Q: The target is an archaeal DUF192 domain-containing protein, possibly just one domain of it: MLVRKGARVVCNARLCDGFFSKFRGLMFRREAVPLLFVFDSEARERNAIHSFFCPRFDAVFMDRRKRIVGVEKNIAPWKIAVFPRKAFGYLLELPVGGAKGLREGDALKWTG

The starting design is a 78-residue minibinder: MSRDEVTNAFLRLTRDELARARDPDLSRGERIAAAQRAEGFAQMAREIRDNPDFDEEWFRDYLGISLEEFAEELRRAQ

Predicted complex (target, then binder):
């Protein structure tokens, strides 16, 4: 999936919309790859991600209108739960540095 | 590490998350997320336990790291 901010390509992300693909995420990878998480509903803590066995990564949390509601950069491994202050329904996980220039209120788009 | 040792590592993670799922000091959302993590670790434990072809090559293909690297990651988590 090509993820864009306006005309600019942010990344080409793999879709994670099933339970196990979201749970597995970046586990056991040496380097983060772009992943787009799709949650069934907007939530805060219920949609928390973990970083067990993960490399470091950037996380971009979005509401169901695909607007950024939180950005966490350089997330360390072995975090039990990471979630922003606002409810989210989409999450983009990126290699460290991939969230550069992305901030709350920005709108993202992707096809598919 | 043996198949049983890897299985037990994921079962220990499952147990820890189940304890969080019952922790009254956590929010309901946090407890639901913990139960989901427990299910994820339990599924990994079952896949490893139930694999008749478990060996170092299978493990490396399944997780992307060696058994030695996995053991090291577990030690660093503590």
């Amino acid at each position: 999936m090509l993820v864009r901010k306006g005309a600019r390509v942010v990344c080409n992300a793999r879709l994670c919309d099933g339970f196990f693909s979201k749970f597995r995420g970046l586990m056991f990878r040496r380097e983060a790859v772009p992943l787009l998480f799709v949650f069934d509903s907007e939530a805060r803590e219920r949609n928390a991600i973990h970083s067990f066995f993960c490399p470091r990564f950037d996380a971009v949390f979005m509401d169901r209108r695909k607007r950024i509601v939180g950005v966490e950069k350089n997330i360390a491994p072995w975090k039990i739960a990471v979630f922003p202050r606002k409810a989210f329904g989409y999450l983009l996980e990126l290699p460290v540095g991939g969230a550069k220039g992305l901030r709350e209120g920005d709108a993202l788009k992707w096809t598919g | 590490m043996s198949r049983d040792e890897v299985t037990n590592a994921f079962l220990r993670l499952t147990r820890d998350e189940l304890a969080r799922a019952r922790d009254p000091d956590l929010s309901r959302g946090e407890r639901i997320a913990a139960a989901q993590r427990a299910e994820g670790f339990a599924q990994m434990a079952r896949e490893i336990r139930d694999n008749p072809d478990f060996d170092e090559e299978w493990f490396r293909d399944y997780l992307g790291i060696s058994l030695e690297e996995f053991a090291e990651e577990l030690r660093r988590a503590q």

Where do they meet?

A: The binder's helices cover an aromatic patch formed by target F19, F20, F23, F28, F52 and F53, with R30, R46, W78 and I80 around it. Every structure and outcome here is computed, with no experiment behind it. Each design is built on the incumbent, the best so far, and compared with it.

Q: What's the verdict on L13D/E73R?

A: Unfavourable, with far weaker predicted binding. Binder L13 in helix 1 and E73 in helix 4 both rest against target F53, and the variant finds no reliable pose. Putting aspartate's charge beside that ring may be costly, though the reversed charge at 73 could contribute.

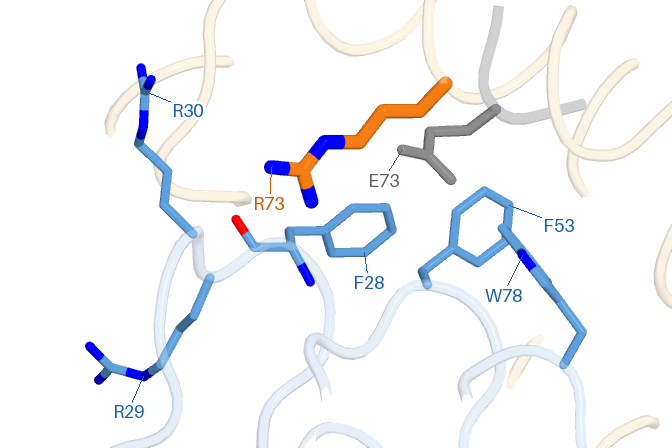
E73R near target R30, F53 and W78, with the old side chain gray, the new one orange and target residues blue. These views use one predicted model apiece and draw its polar contacts as dashes; some don't hold up in repeat predictions, and the text doesn't count them.

Q: Is predicted binding preserved, improved or reduced following E47R/L63N?

A: Greatly reduced, with no dependable pose. Binder E47 in helix 2 has no lasting contact, while L63 in helix 3 covers target F28. A small polar asparagine probably replaces that greasy cover poorly.

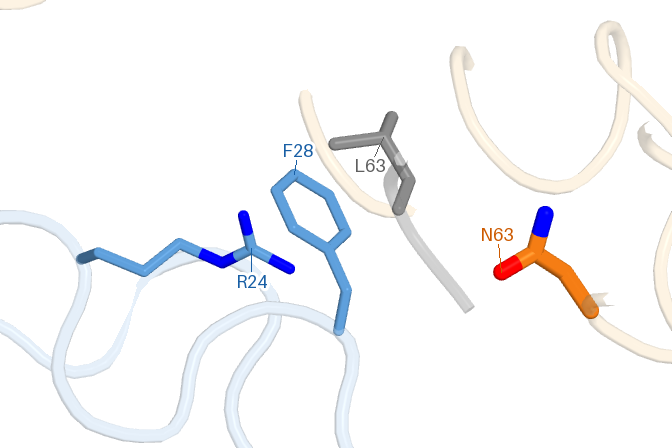
L63N, overlaid on the earlier pose, beside target R24 and F28.

Q: Tell me whether R20N/E69D gains or loses affinity.

A: It loses a lot of predicted affinity. In helix 4, D69 keeps the salt bridge E69 makes with target R30. In helix 1, N20 loses arginine's contact with target I80, making shorter reach there the likelier cause.

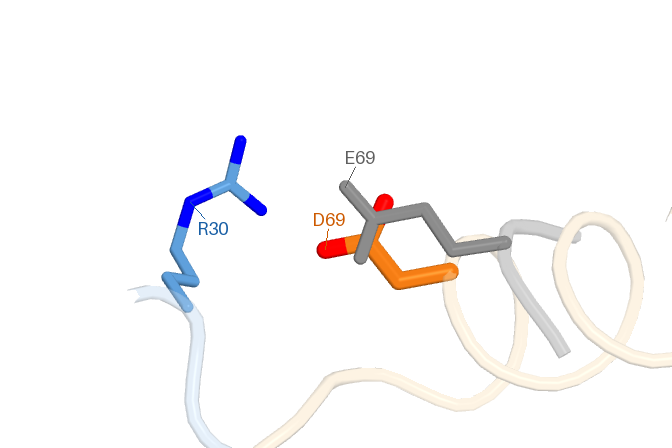
E69D beside target R30.

Q: Would F10W/R37M strengthen the binder's grip?

A: No, the predicted grip weakens. In helix 1, W10 meets target F28 as phenylalanine does. In helix 2, M37 keeps target F23 and H50 but trades I80 for F52. Binder R20 also leaves target I80 while A33 reaches it, so neither edit stands out as the cause.

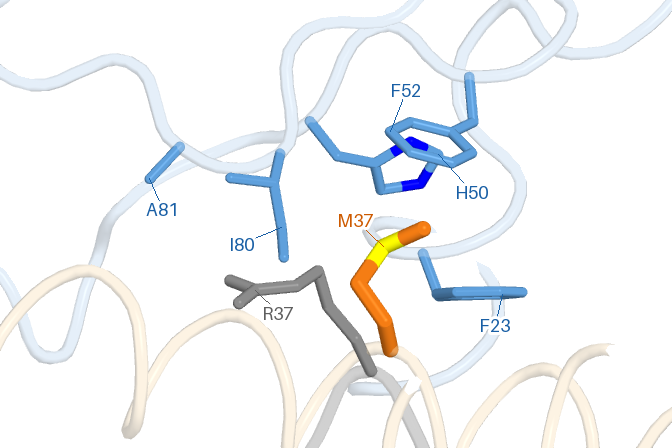
R37M among target F23, H50, F52 and I80.

Q: What's the verdict on F10V/Y62L?

A: Unfavourable: predicted binding drops. Valine at 10 seems too short to hold target F28. In helix 3, Y62 grazes target F20 and R24, and leucine grazes only R24. Binder R20 also loses target I80, and M44 loses target F20.

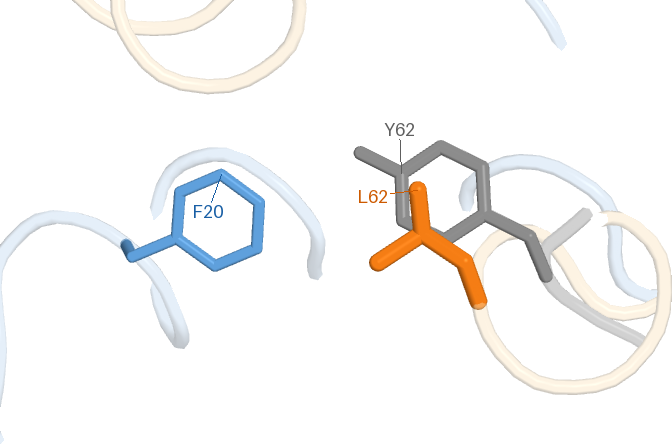
Y62L near target F20.

Q: How does predicted binding fare following R37Q/E47R?

A: It improves, and this becomes the incumbent. Binder Q37 keeps target F23 and H50, and replaces arginine's packing on I80 with a hydrogen bond to its backbone, a job well suited to an amide. Binder L26 and A33 gain target I80, and Q43 gains F19. R47 makes no lasting contact, though its charge could matter. Its presence here suggests L63N caused the earlier loss.

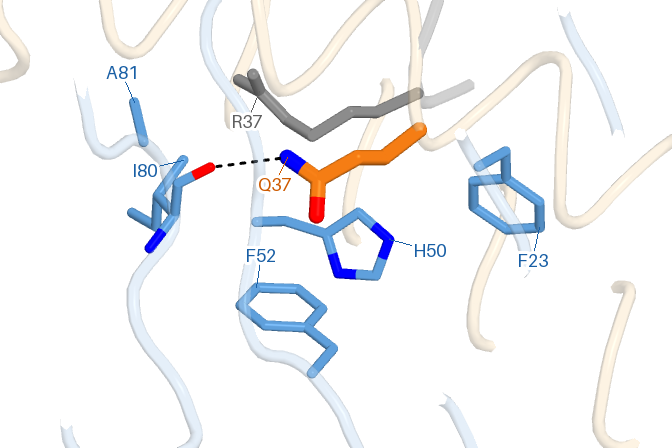
R37Q among target F23, H50, F52 and I80.

Q: Does Q37W/L63Y gain or lose affinity?

A: It loses heavily in the prediction, leaving no trustworthy pose. Tryptophan removes the amide at binder 37. Tyrosine enlarges L63, which sits on target F28 and hydrogen-bonds through backbone with target R24. Either ring may crowd its site.

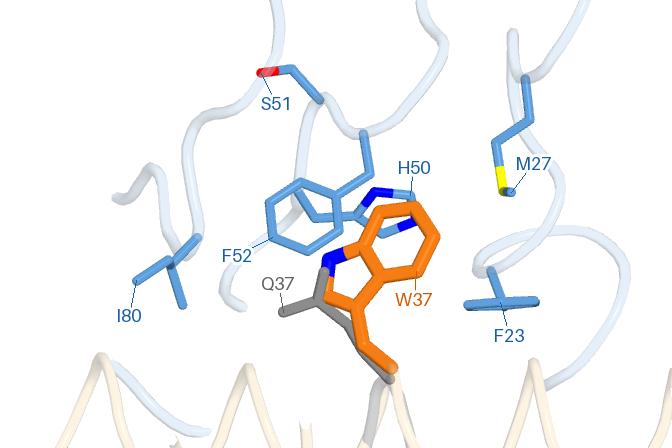
Q37W, overlaid on the earlier pose, near target F23, H50, F52 and I80.

Q: Would M44Y/A77G tighten the grip?

A: Yes, predicted binding strengthens, giving a new incumbent. In helix 2, M44 touches target F20 and F23, and tyrosine adds F28, plausibly because a broad ring spans that cluster better. In helix 4, glycine gives up alanine's packing on target F53 and only brushes W78. Binder R47 gains target F20 and L74 gains F53, while L26 leaves I80.

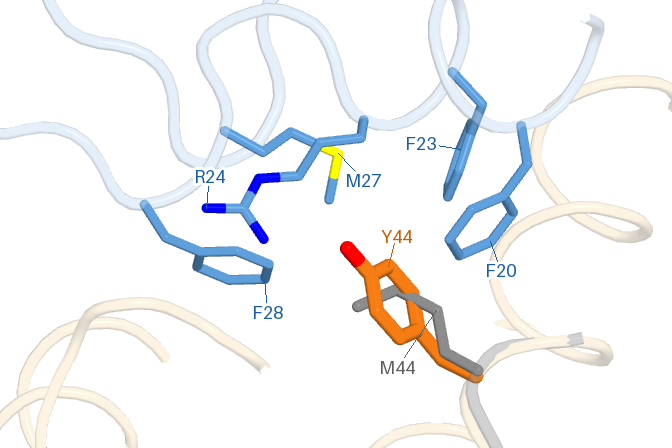
M44Y among target F20, F23, M27 and F28.

Q: What's the verdict on Q36A/Y44M?

A: Unfavourable, with weaker predicted binding. Methionine at 44 again misses target F28, and binder R47 and A33 lose target F20 and I80 respectively. That supports tyrosine without isolating it, because A36 in helix 2 also forfeits glutamine's hydrogen bond to the backbone of target R46.

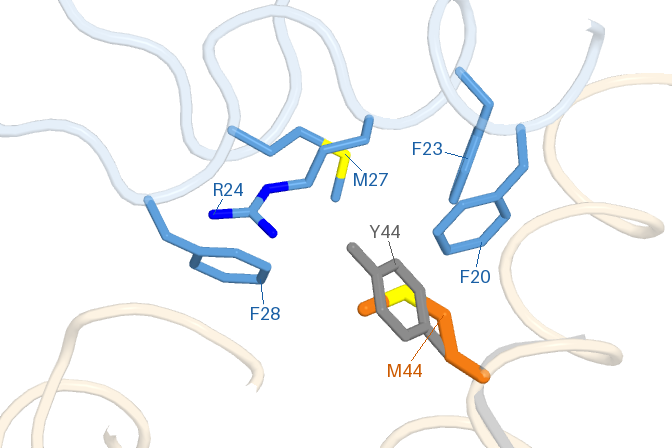
Y44M among target F20, F23, M27 and F28.

Q: Is predicted binding preserved, improved or reduced following E30Q/Y44K?

A: Sharply reduced, and the pose becomes uncertain. Binder E30, early in helix 2, lies against target I80, and glutamine keeps its shape. Lysine at 44 is the stronger suspect, since it would put a charge among target F20, F23 and F28.

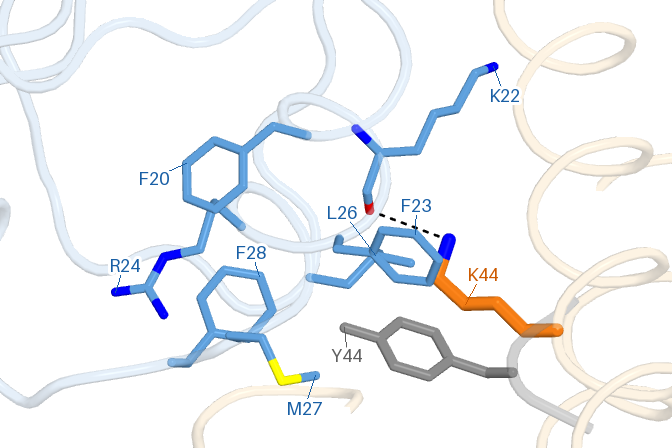
Y44K near target F20, F23, R24 and F28.

Q: Tell me whether R28S/F41Y gains or loses affinity.

A: Predicted affinity falls steeply, with no convincing pose. Both edits lie in helix 2. Serine cannot make binder R28's salt bridge with target E45. Binder F41 nestles among target F23, F52 and F53, where an added hydroxyl may lack room or a partner.

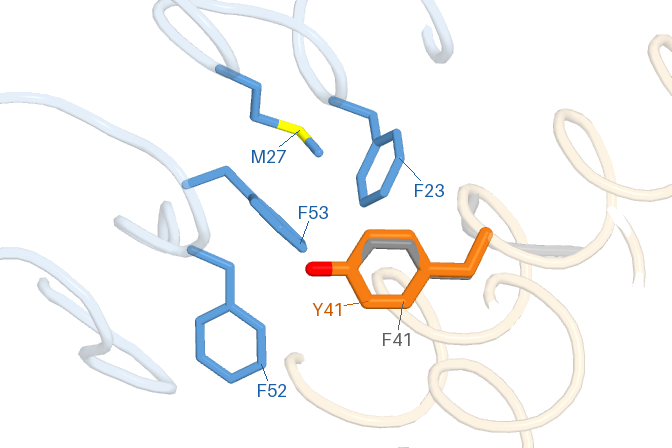
F41Y, overlaid on the earlier pose, among target F23, M27, F52 and F53.

Q: Would E17L/E39F strengthen the grip?

A: Yes, predicted binding strengthens, and this is the new incumbent. In helix 2, F39 extends glutamate's contact with target F19 to F20. In helix 1, E17 lies against target F52, whereas leucine just brushes F52 and I80. Removing charges from beside these rings probably helps. Binder F10 gains target F53 and L13 gains F52. Against that, binder E30 and A33 leave target I80, R28 loses its salt bridge, and E30 nears the like-charged target E45.

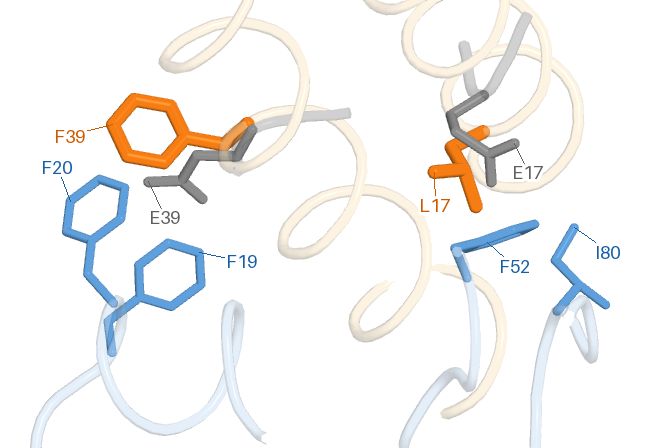
E39F and E17L with target F19, F20, F52 and I80.

Q: What's the verdict on F41Y/F70E?

A: Strongly unfavourable for predicted binding, with no settled pose. Binder F41 now touches target M27 too, and F70 in helix 4 spans target F28 and F53, a poor environment for glutamate. Both designs carrying F41Y fare badly, but each has another damaging candidate.

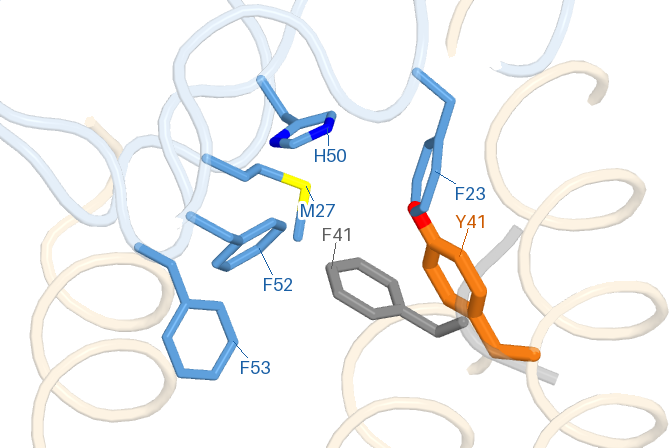
F41Y, overlaid on the earlier pose, near target F23, M27, F52 and F53.

Q: What happens to predicted binding following G29N/G40K?

A: It is greatly reduced. These helix 2 glycines scarcely reach the target, while N29 presses on target E45 and K40 on F19 and F23. Yet binder E30, A33 and F39 lose target E45, R46 and F19 respectively. The larger side chains may keep the helix from seating closely.

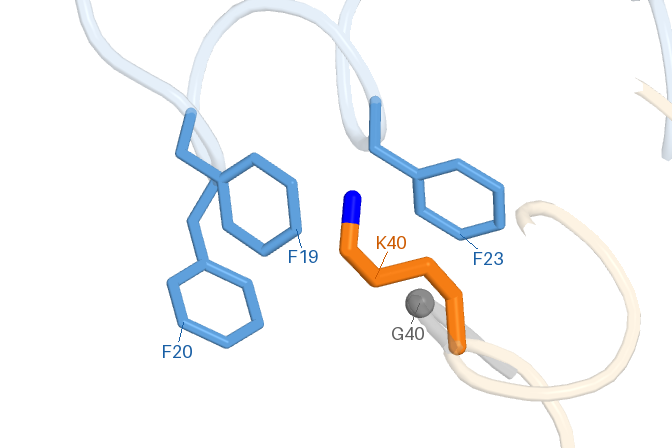
G40K beside target F19, F20 and F23.

Q: Does L17F/L74I gain or lose affinity?

A: It loses predicted affinity. Binder F17 sits more fully on target F52 than leucine does, and I74 in helix 4 keeps F53. Helix 2 gains backbone hydrogen bonds with target E45 and R46, but binder F10 loses target F53 and L13 loses F52. The bigger ring may displace its helix 1 neighbours.

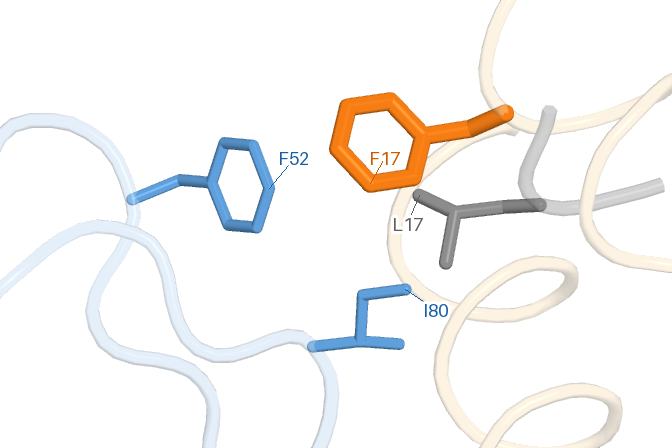
L17F beside target F52 and I80.

Q: Would F39Y/F41W improve the grip?

A: No, the predicted grip weakens. Binder Y39 keeps target F19 but misses F20. W41 retains phenylalanine's partners, yet binder F10 loses target F28 and F53, perhaps displaced by the extra bulk. Gains elsewhere, including binder Q36's hydrogen bond to target R46, apparently don't compensate.

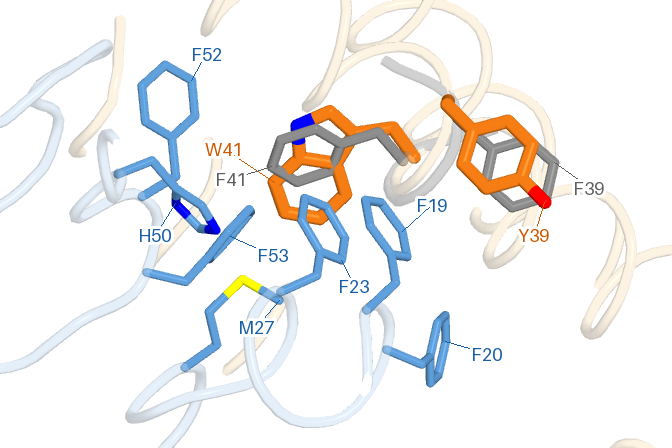
F41W and F39Y with target F19, F20, F23, M27, F52 and F53.

Q: What's the verdict on F39M/F70V?

A: Unfavourable, with much weaker predicted binding. Binder M39 only skims target F19, and V70 holds neither F28 nor F53. Binder F10 also loses target F28, and L13 loses F52. Removing both rings probably leaves the aromatic patch poorly covered.

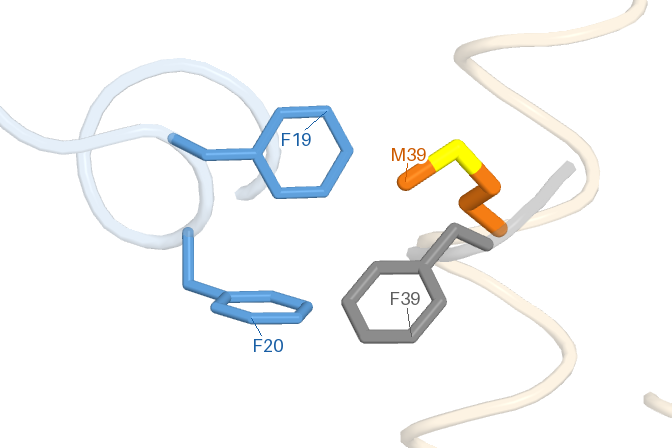
F39M beside target F19 and F20.

Q: Which design is best overall?

A: The one carrying E17L/R37Q/E39F/M44Y/E47R/A77G. Its modelled interface is confident, and its predicted binding is far better than the start's.

Its sequence is: MSRDEVTNAFLRLTRDLLARARDPDLSRGERIAAAQQAFGFAQYARRIRDNPDFDEEWFRDYLGISLEEFAEELRRGQ

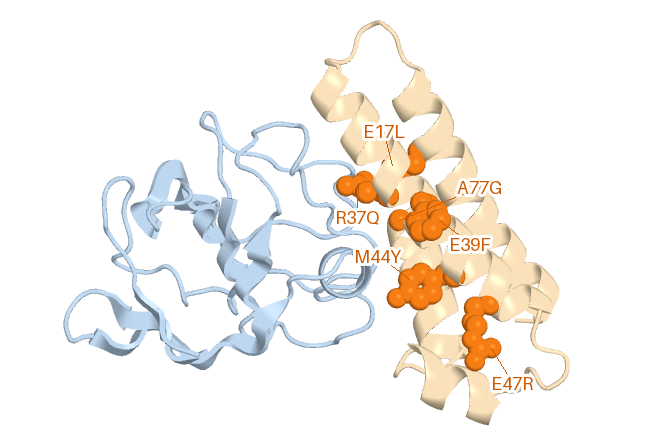
The final complex, with the target pale blue, the binder pale orange and side chains that differ from the start as orange spheres.

Q: What does this target want from a binder?

A: The predictions favour close-fitting, uncharged cover for its aromatic patch, although paired edits leave individual credit uncertain. Binder F41 sits among target F23, M27, F52 and F53, and Y44 spans F23, M27 and F28. Binder F39 covers target F19 and F20, while F10 and F70 each bridge F28 and F53. Leucines at binder 13, 17, 63 and 74 complete the cover.

Around it, they favour binder Q37, which in the final model bonds to the backbone of target A48, a long R20 reaching target I80, and an acid at 69 facing target R30.

They argue against charges at binder 13, 44 or 70, shrinking the rings at 10, 39 or 70, enlarging 37 to tryptophan or 41 beyond phenylalanine, and filling in the glycines at 29 and 40.